# Shaping a minibinder against FabR

The binder covers a largely helical surface of FabR, an HTH-type transcriptional repressor from Pseudomonadota, where hydrophobic side chains lie among charged ones. The starting design has 89 residues and meets this surface mainly through two helices. Nothing here has been made or assayed, so all structures and binding outcomes are predictions.

Target: MSSPRAEQKQQTRHALMSAARHLMESGRGFGSLSLREVTRAAGIVPAGFYRHFSDMDQLGLALVAEVDETFRATLRAVRRNEFELGGLIDASVRIFLDAVGANRSQFLFLAREQYGGSLPIRQAIASLRQRITDDLAADLALLNKMPHLDGAALDVFADRW

Starting binder: MEDRFDELMDELAERYLKLAYREIDEVLEEAKESGLDPDTPEGKLKIPELINPLLFQLMMDMLEEIVEKEDEEEDDEDDDDDDDDDDDD

The predicted pose of the binder on its target:
Amino acid sequence: MSSPRAEQKQQTRHALMSAARHLMESGRGFGSLSLREVTRAAGIVPAGFYRHFSDMDQLGLALVAEVDETFRATLRAVRRNEFELGGLIDASVRIFLDAVGANRSQFLFLAREQYGGSLPIRQAIASLRQRITDDLAADLALLNKMPHLDGAALDVFADRW
Amino acid sequence: MEDRFDELMDELAERYLKLAYREIDEVLEEAKESGLDPDTPEGKLKIPELINPLLFQLMMDMLEEIVEKEDEEEDDEDDDDDDDDDDDD
């Protein structure tokens, strides 16, 4: 009959985040969104917003955290397929584009806001980019230290040498 | 619009794979000129460190082009459909 209160609260948080992402799909920057606009699109009264986020900046930072998690999961899938498919480059492009297609609004938010008008969001995205770059470098160094796999990532490059 | 997005993804994959292999060929040629060899312990360590930032940058470049293509399409849409009458009182 009625949703549990815990389920309703989780749905409300998700609805706010989804509403903001969809409002931005038209090309609008996050800084152009108002709290009332987001709550209206989510079907939530404005007071309900503050049960989940203290302000719009906190909503924006939650959106960055969401895409950070999705992007990192995508990169883990790329690394797994690299070993199984023997092709670092082809797997990286295909798996990444599949993840973008499955999470379109998150990745569009990331791409648009990295140079957008919100300083806290730009800083959060810059930190995300740096962490991902560091993770990629560390993963590759770990691969080179595994003797049973020490040539696997370079087999694609050796064919082109 | 999903079919159109899929067509964009296929076009990006084809084009960016060509760019990726070209960039990698340039890195391998520079590595060869500097004396690195992928069959040596030093090459197995250093050549991937040169390649990895290129792959990440290619991912970000693809994302930025997706945004540019989406923005071009939305510039053709009617902006009067926006519901901007919400009060901020």

Each step alters the parent sequence, the best design so far. Replaced residues belong to the binder, and their contact partners to the target.

## 1. L45N and L63W

Problem: In helix 2, Leu45 grazes target Asn144, and Leu63 rests against Phe96, Val100 and Phe107. Is L45N with L63W predicted to outperform the parent sequence?

Solution: No, it underperforms and is dropped. Asn45 has no steady partner. Trp63 reaches Leu110 and Ala111 and hydrogen-bonds to the Phe107 backbone, but leaves Val100. Either replacement could be responsible.

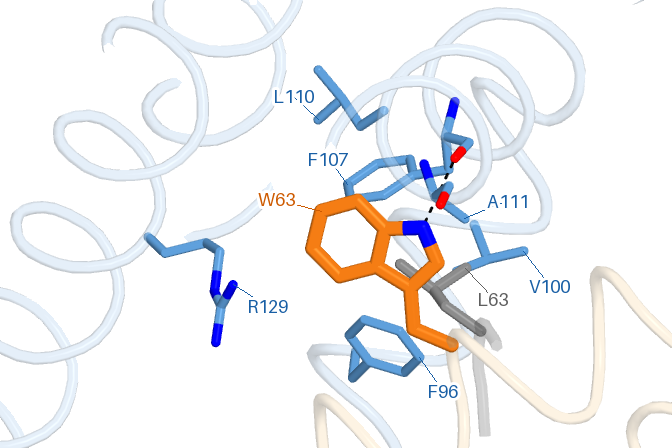
L63W with target Phe96, Val100, Phe107, Leu110 and Ala111, showing the old side chain in gray, the new in orange and the target in blue. Only one of the repeated predictions is pictured each time, with dashes for its possible hydrogen bonds; the text goes by what most predictions agree on, which may be fewer bonds.

## 2. A13I and E74K

Problem: Ala13 in helix 1 skims target Val93 and Leu97, while Glu74 in helix 2 leans on Ser26. Is A13I with E74K expected to bind more tightly?

Solution: No, predicted binding is weaker. Ile13 meets Arg94 and Leu97, and Lys74 only brushes Ser26. These contacts do not explain the decline.

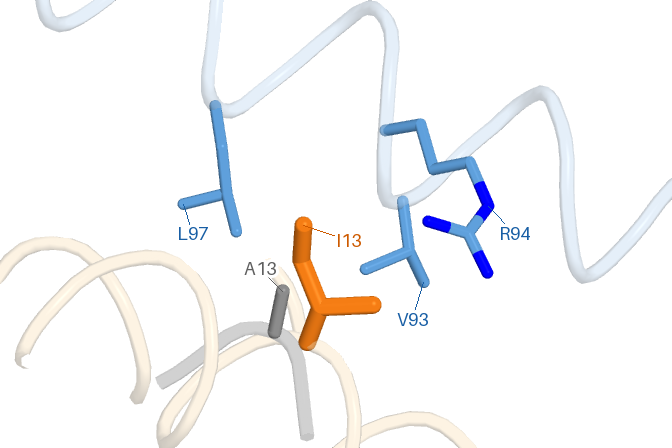
A13I with target Val93, Arg94 and Leu97.

## 3. Y21H

Problem: Tyr21 in helix 1 touches target Ile89 and Arg160 and hydrogen-bonds to Asp90. What is the predicted consequence of Y21H?

Solution: Improvement, and it is carried forward. His21 keeps Ile89 and the Asp90 bond but leaves Arg160. The binder shifts, so the smaller ring may permit better seating while preserving the polar link.

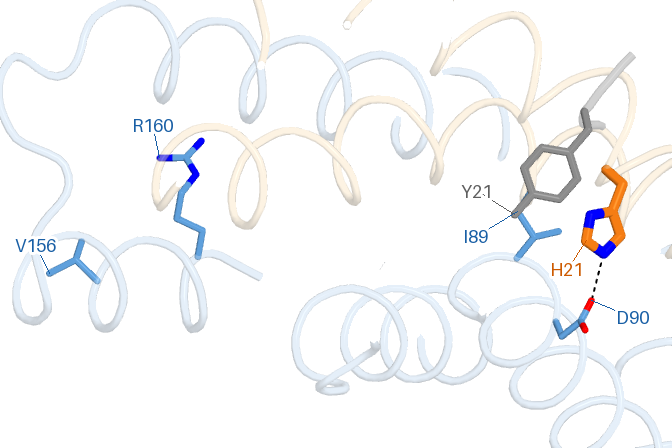
Y21H with target Ile89, Asp90, Val156 and Arg160.

## 4. K46E and E74L

Problem: Lys46 in helix 2 lies against target Leu143 and hydrogen-bonds to Asn144, while Glu74 grazes Glu25, Ser26 and Gly27. Is K46E with E74L a predicted gain or loss?

Solution: Seemingly a loss. The binder moves, Glu46 has no lasting contact, and Leu74 stays peripheral. Losing lysine's long chain and hydrogen bond is a plausible cause.

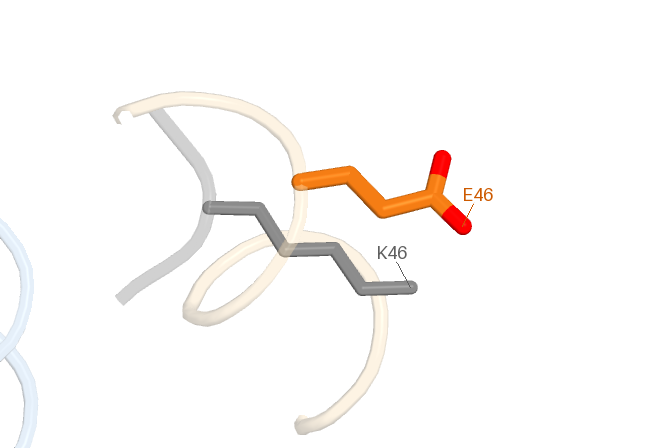
K46E, with the old binder laid onto the new pose and no target residue near enough to draw.

## 5. E49K and F56K

Problem: In helix 2, Glu49 forms a salt bridge with target Arg79 and touches Leu140, Leu143 and Phe157, near the like-charged Asp139. Phe56 sits against Phe71, Arg129 and Ile132. Is E49K with F56K predicted at least to match the parent sequence?

Solution: No, it falls far short. In the shifted complex, Lys49 loses its partners and Lys56 faces positive Arg129. Lost packing and charge repulsion probably both contribute.

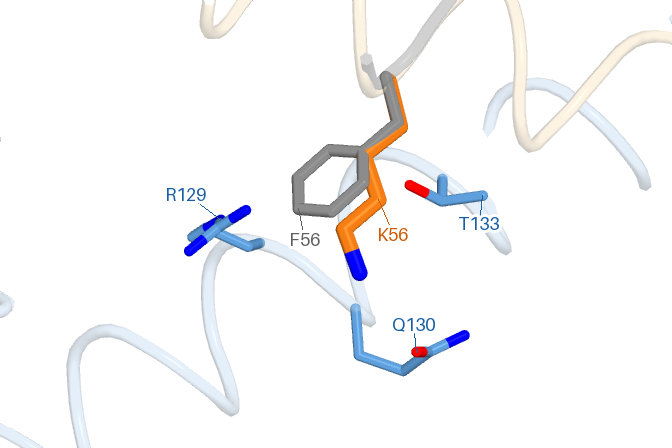
F56K with target Arg129, Gln130 and Thr133, the old binder laid onto the new pose.

## 6. A20V

Problem: Ala20 in helix 1 lightly touches target Ile89 and Val93. Does A20V outperform the parent sequence in the model?

Solution: No, it underperforms badly. Val20 presses on Ile89 and the binder moves, losing contacts with Leu85, Leu108 and Leu149. There appears to be little room for a branched side chain.

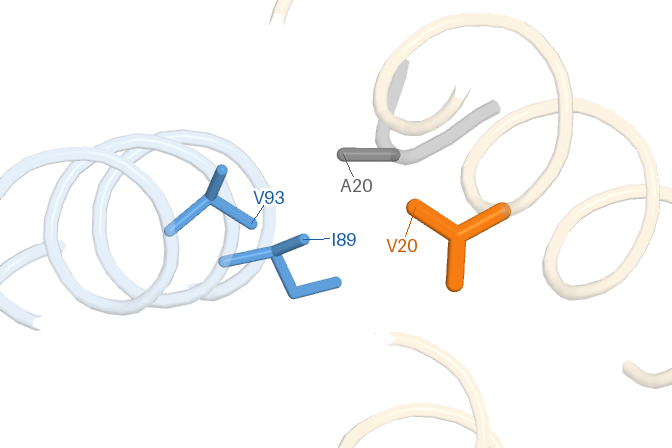
A20V with target Ile89 and Val93.

## 7. M60W and E74L

Problem: Met60 in helix 2 contacts target Phe71, Leu110 and Arg129, while Glu74 skirts Glu25, Ser26 and Gly27. Is M60W with E74L predicted to bind more tightly?

Solution: Yes, and both replacements are kept. As the binder shifts, Trp60 retains methionine's partners and adds packing and a hydrogen bond with Gln114. Leu74 makes only glancing contacts. The large indole, with its NH donor, is the likelier contributor, though it is not tested alone.

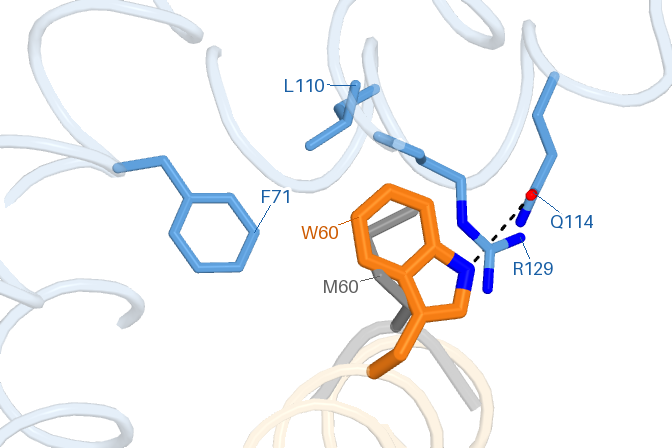
M60W with target Phe71, Leu110, Gln114 and Arg129.

## 8. K32Y and V67I

Problem: Lys32 in helix 1 rests on target Trp161, and Val67 in helix 2 on Leu108, Ala111 and Arg112. What verdict describes the predicted effect of K32Y with V67I?

Solution: Decline. Tyr32 finds no steady partner, and Ile67 reaches nothing new. The lost Trp161 contact or extra bulk at 67 could account for it.

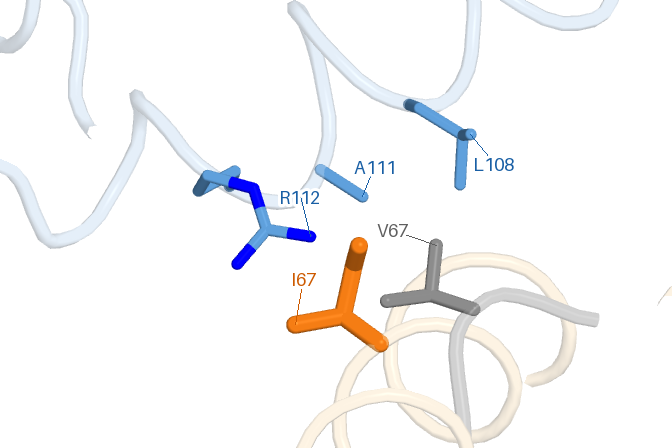
V67I with target Leu108, Ala111 and Arg112.

## 9. P48I and E70Y

Problem: In helix 2, Pro48 touches target Leu140, and Glu70 forms a salt bridge with Arg104. Is P48I with E70Y a computed gain or loss?

Solution: Seemingly a gain, and both join the parent sequence. The binder repositions, with Ile48 against Glu82 and Phe83 and Tyr70 against Leu108. Binder Asp3 now pairs with Arg104. Removing proline may also steady the helix, but the credit cannot be divided.

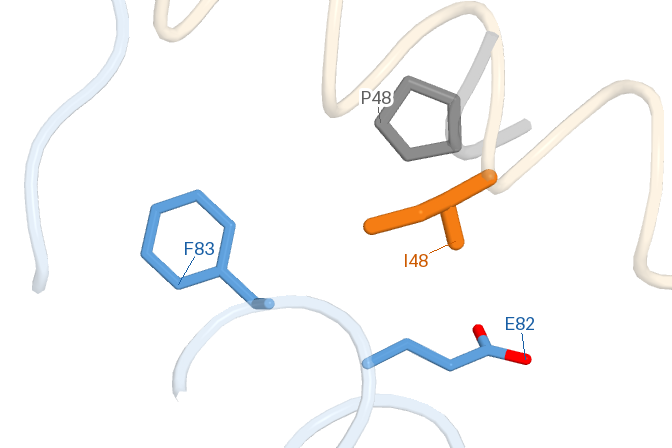
P48I with target Glu82 and Phe83, the old binder laid onto the new pose.

## 10. F5L and L63D

Problem: Phe5 in helix 1 contacts target Val100, Arg104 and Leu108, while Leu63 contacts Phe96, Val100 and Phe107. Is F5L with L63D expected to be at least as good as the parent sequence?

Solution: No, it falls far short, and the model cannot place the binder reliably. Burying aspartate among hydrophobic residues is probably costly, and shrinking Phe5 may add to the damage.

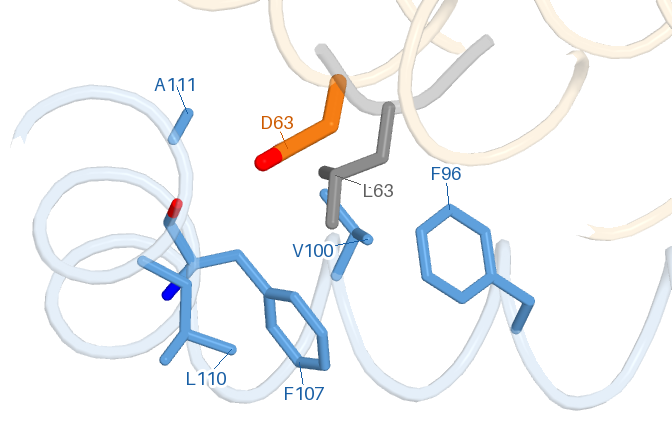
L63D with target Phe96, Val100, Phe107, Leu110 and Ala111.

## 11. E42A and D71M

Problem: In helix 2, Glu42 brushes target His148, and Asp71 forms a salt bridge with Arg112. Is E42A with D71M predicted to outperform the parent sequence?

Solution: No, they perform alike, so the parent stays. Ala42 grazes Leu149, and Met71 lies against Leu108 and Arg112. The new packing may offset the lost salt bridge.

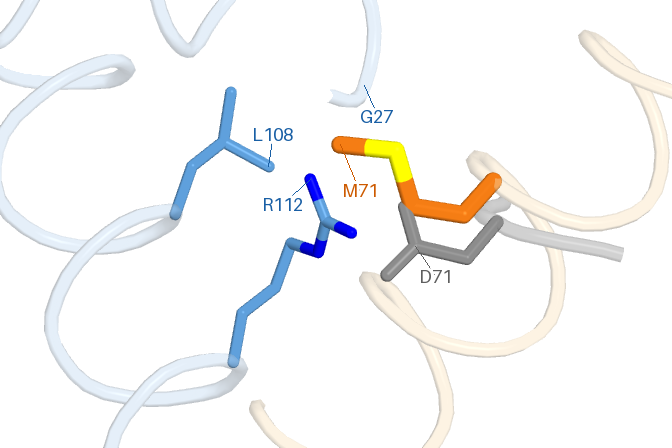
D71M with target Gly27, Leu108 and Arg112.

## 12. D6G and A13K

Problem: In helix 1, Asp6 forms a salt bridge with target Arg104, and Ala13 skims Leu97. Does D6G with A13K bind more tightly in the model?

Solution: No, predicted binding is essentially unchanged, and neither is kept. Gly6 gives up the bridge, while Lys13 rests on Leu97. Either that bridge matters little or the effects cancel.

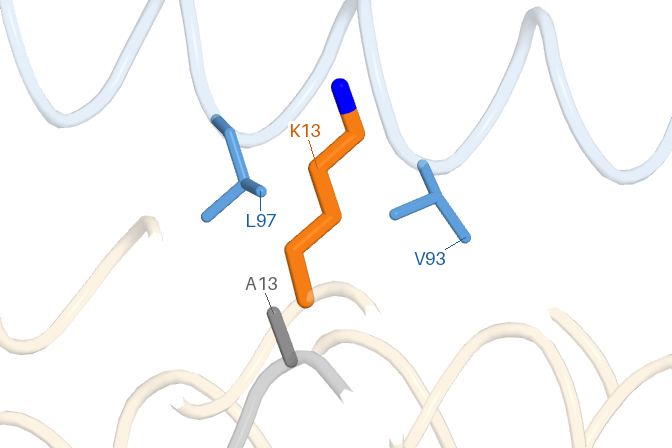
A13K with target Val93 and Leu97.

## 13. K46Y and F56E

Problem: Lys46 touches target Leu143 and Asn144, while Phe56 nestles among Phe71, Arg129, Ile132 and Leu136. What is predicted for K46Y with F56E?

Solution: Decline. The binder shifts, Tyr46 has no stable contact, and Glu56 forms a salt bridge with Arg129. Designs with either charge at 56 fare worse, suggesting that aromatic packing matters more, although both carry another replacement.

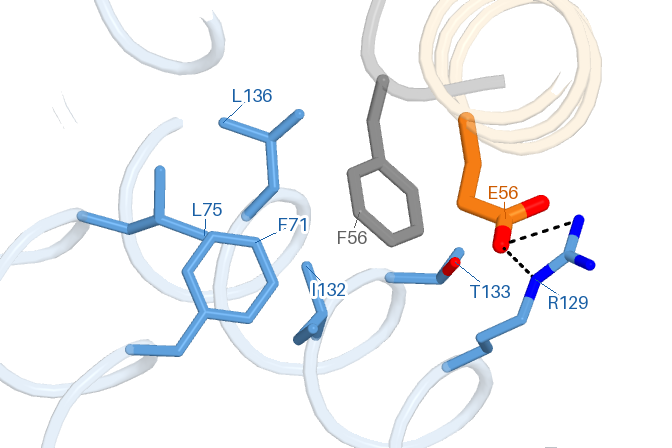
F56E with target Phe71, Leu75, Arg129, Ile132 and Leu136.

## 14. V67Y

Problem: Val67 sits against target Leu108 and Ala111. Is V67Y a gain or a loss for predicted binding?

Solution: Seemingly a loss. Tyr67 adds Arg112, but distant contacts rearrange, including the loss of binder Leu17 against target Ile89. As with isoleucine, a larger side chain may disturb the fit.

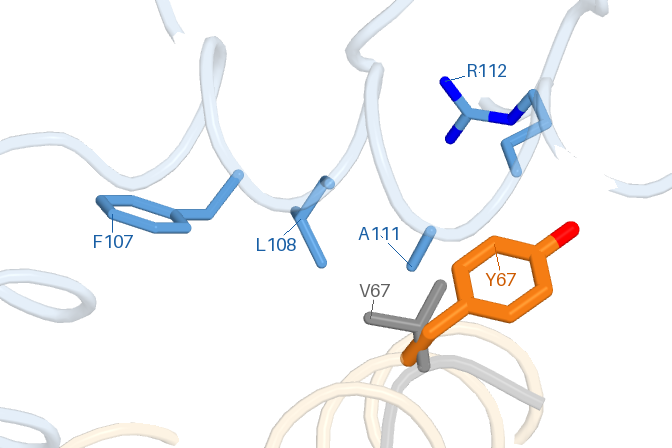
V67Y with target Phe107, Leu108, Ala111 and Arg112.

## 15. L28I and N52I

Problem: Leu28 in helix 1 has no steady partner, and Asn52 in helix 2 hydrogen-bonds to target Glu82. Is L28I with N52I predicted to meet the parent sequence's standard?

Solution: Yes, it surpasses it, and both are carried forward. Ile28 reaches Leu85, while Ile52 settles against Val78, Arg79 and Leu136. The added hydrophobic packing seems to outweigh the lost hydrogen bond.

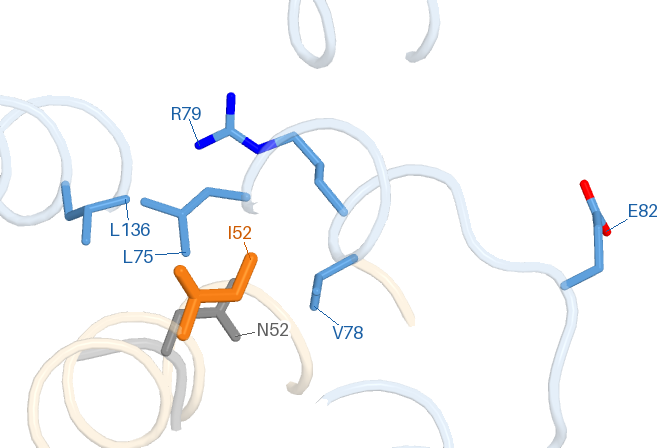
N52I with target Leu75, Val78, Arg79, Glu82 and Leu136.

## 16. P38S and E64N

Problem: Pro38, in the loop between the helices, touches target Leu85. Glu64 in helix 2 hydrogen-bonds to Gln114 and Tyr115. Is P38S with E64N expected to outperform the parent sequence?

Solution: No, they perform alike, and the parent stands. Ser38 keeps Leu85 and Asn64 keeps the Gln114 bond, which may be enough.

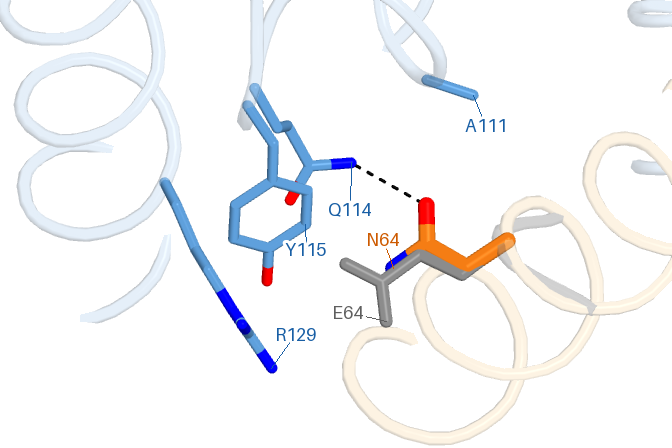
E64N with target Ala111, Gln114, Tyr115 and Arg129.

## 17. D6R and M9L

Problem: Asp6 pairs with target Arg104, and nearby Met9 lies on Leu97 and Val100. Is D6R with M9L predicted to bind more tightly?

Solution: No, modelled binding is weaker. Arg6 only brushes Leu97, Asp98 and Gly101, Leu9 keeps methionine's partners, and binder Asp61 loses its bridge to Arg129. Since glycine at 6 is tolerated in step 12, the positive charge or leucine's shape is more suspect than the missing Arg104 bridge.

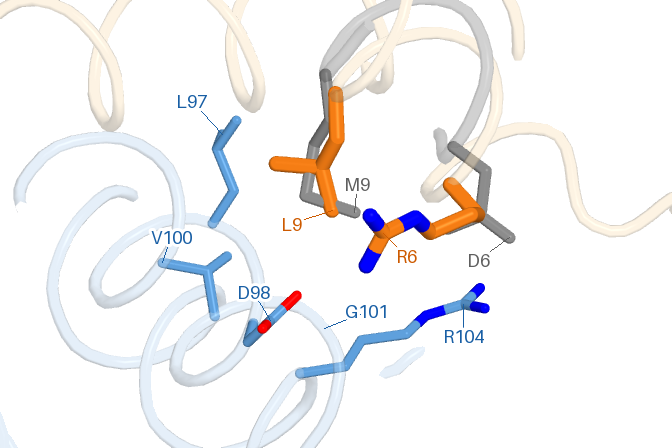
M9L and D6R with target Leu97, Asp98, Val100, Gly101 and Arg104.

## 18. L45Q and V67Y

Problem: Leu45 sits among target Leu143, Leu154 and Phe157, and Val67 against Leu108 and Ala111. What word sums up the predicted effect of L45Q with V67Y?

Solution: Decline, and a large one. Gln45 leaves its hydrophobic partners and merely grazes Arg79, while Tyr67 trades Leu108 for Arg112. V67Y alone costs less on an earlier parent, so the polar residue at 45 probably deepens the loss.

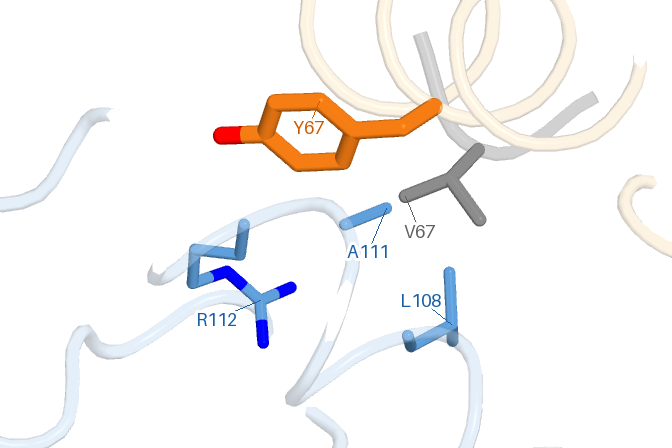
V67Y with target Leu108, Ala111 and Arg112.

## What FabR wants from a binder

The best design comes from step 15 and carries Y21H, L28I, P48I, N52I, M60W, E70Y and E74L. It is predicted to bind far better than the start, with a confidently modelled interface.

Final binder: MEDRFDELMDELAERYLKLAHREIDEVIEEAKESGLDPDTPEGKLKIIELIIPLLFQLMWDMLEEIVEKYDEELDDEDDDDDDDDDDDD

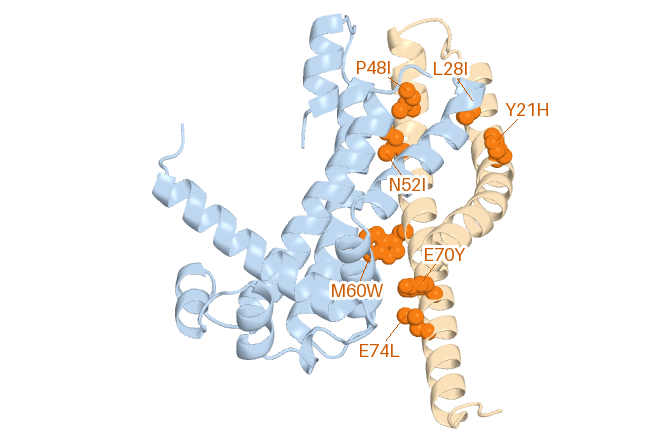
The final complex, with the target pale blue, the binder pale orange and side chains that differ from the start as orange spheres.

The predictions favor a hydrophobic face along binder helix 2: aliphatic side chains at 45, 48, 52 and 63, Phe56 among target Phe71, Ile132 and Leu136, and Trp60 reaching target Gln114. Binder Met59, Met62 and Tyr70 extend this face, while Phe5, Met9, Leu17 and Ile28 add packing from helix 1. Favored polar links join binder His21 to target Asp90 and binder Glu49 to target Arg79, and lysine appears preferable at 46.

The predictions disfavor extra bulk at binder Ala20 and Val67, both tested alone. Paired replacements also argue against polar residues at 45 and charges at 56 or 63, where even a new salt bridge, as from Glu56, does not appear to repay lost packing.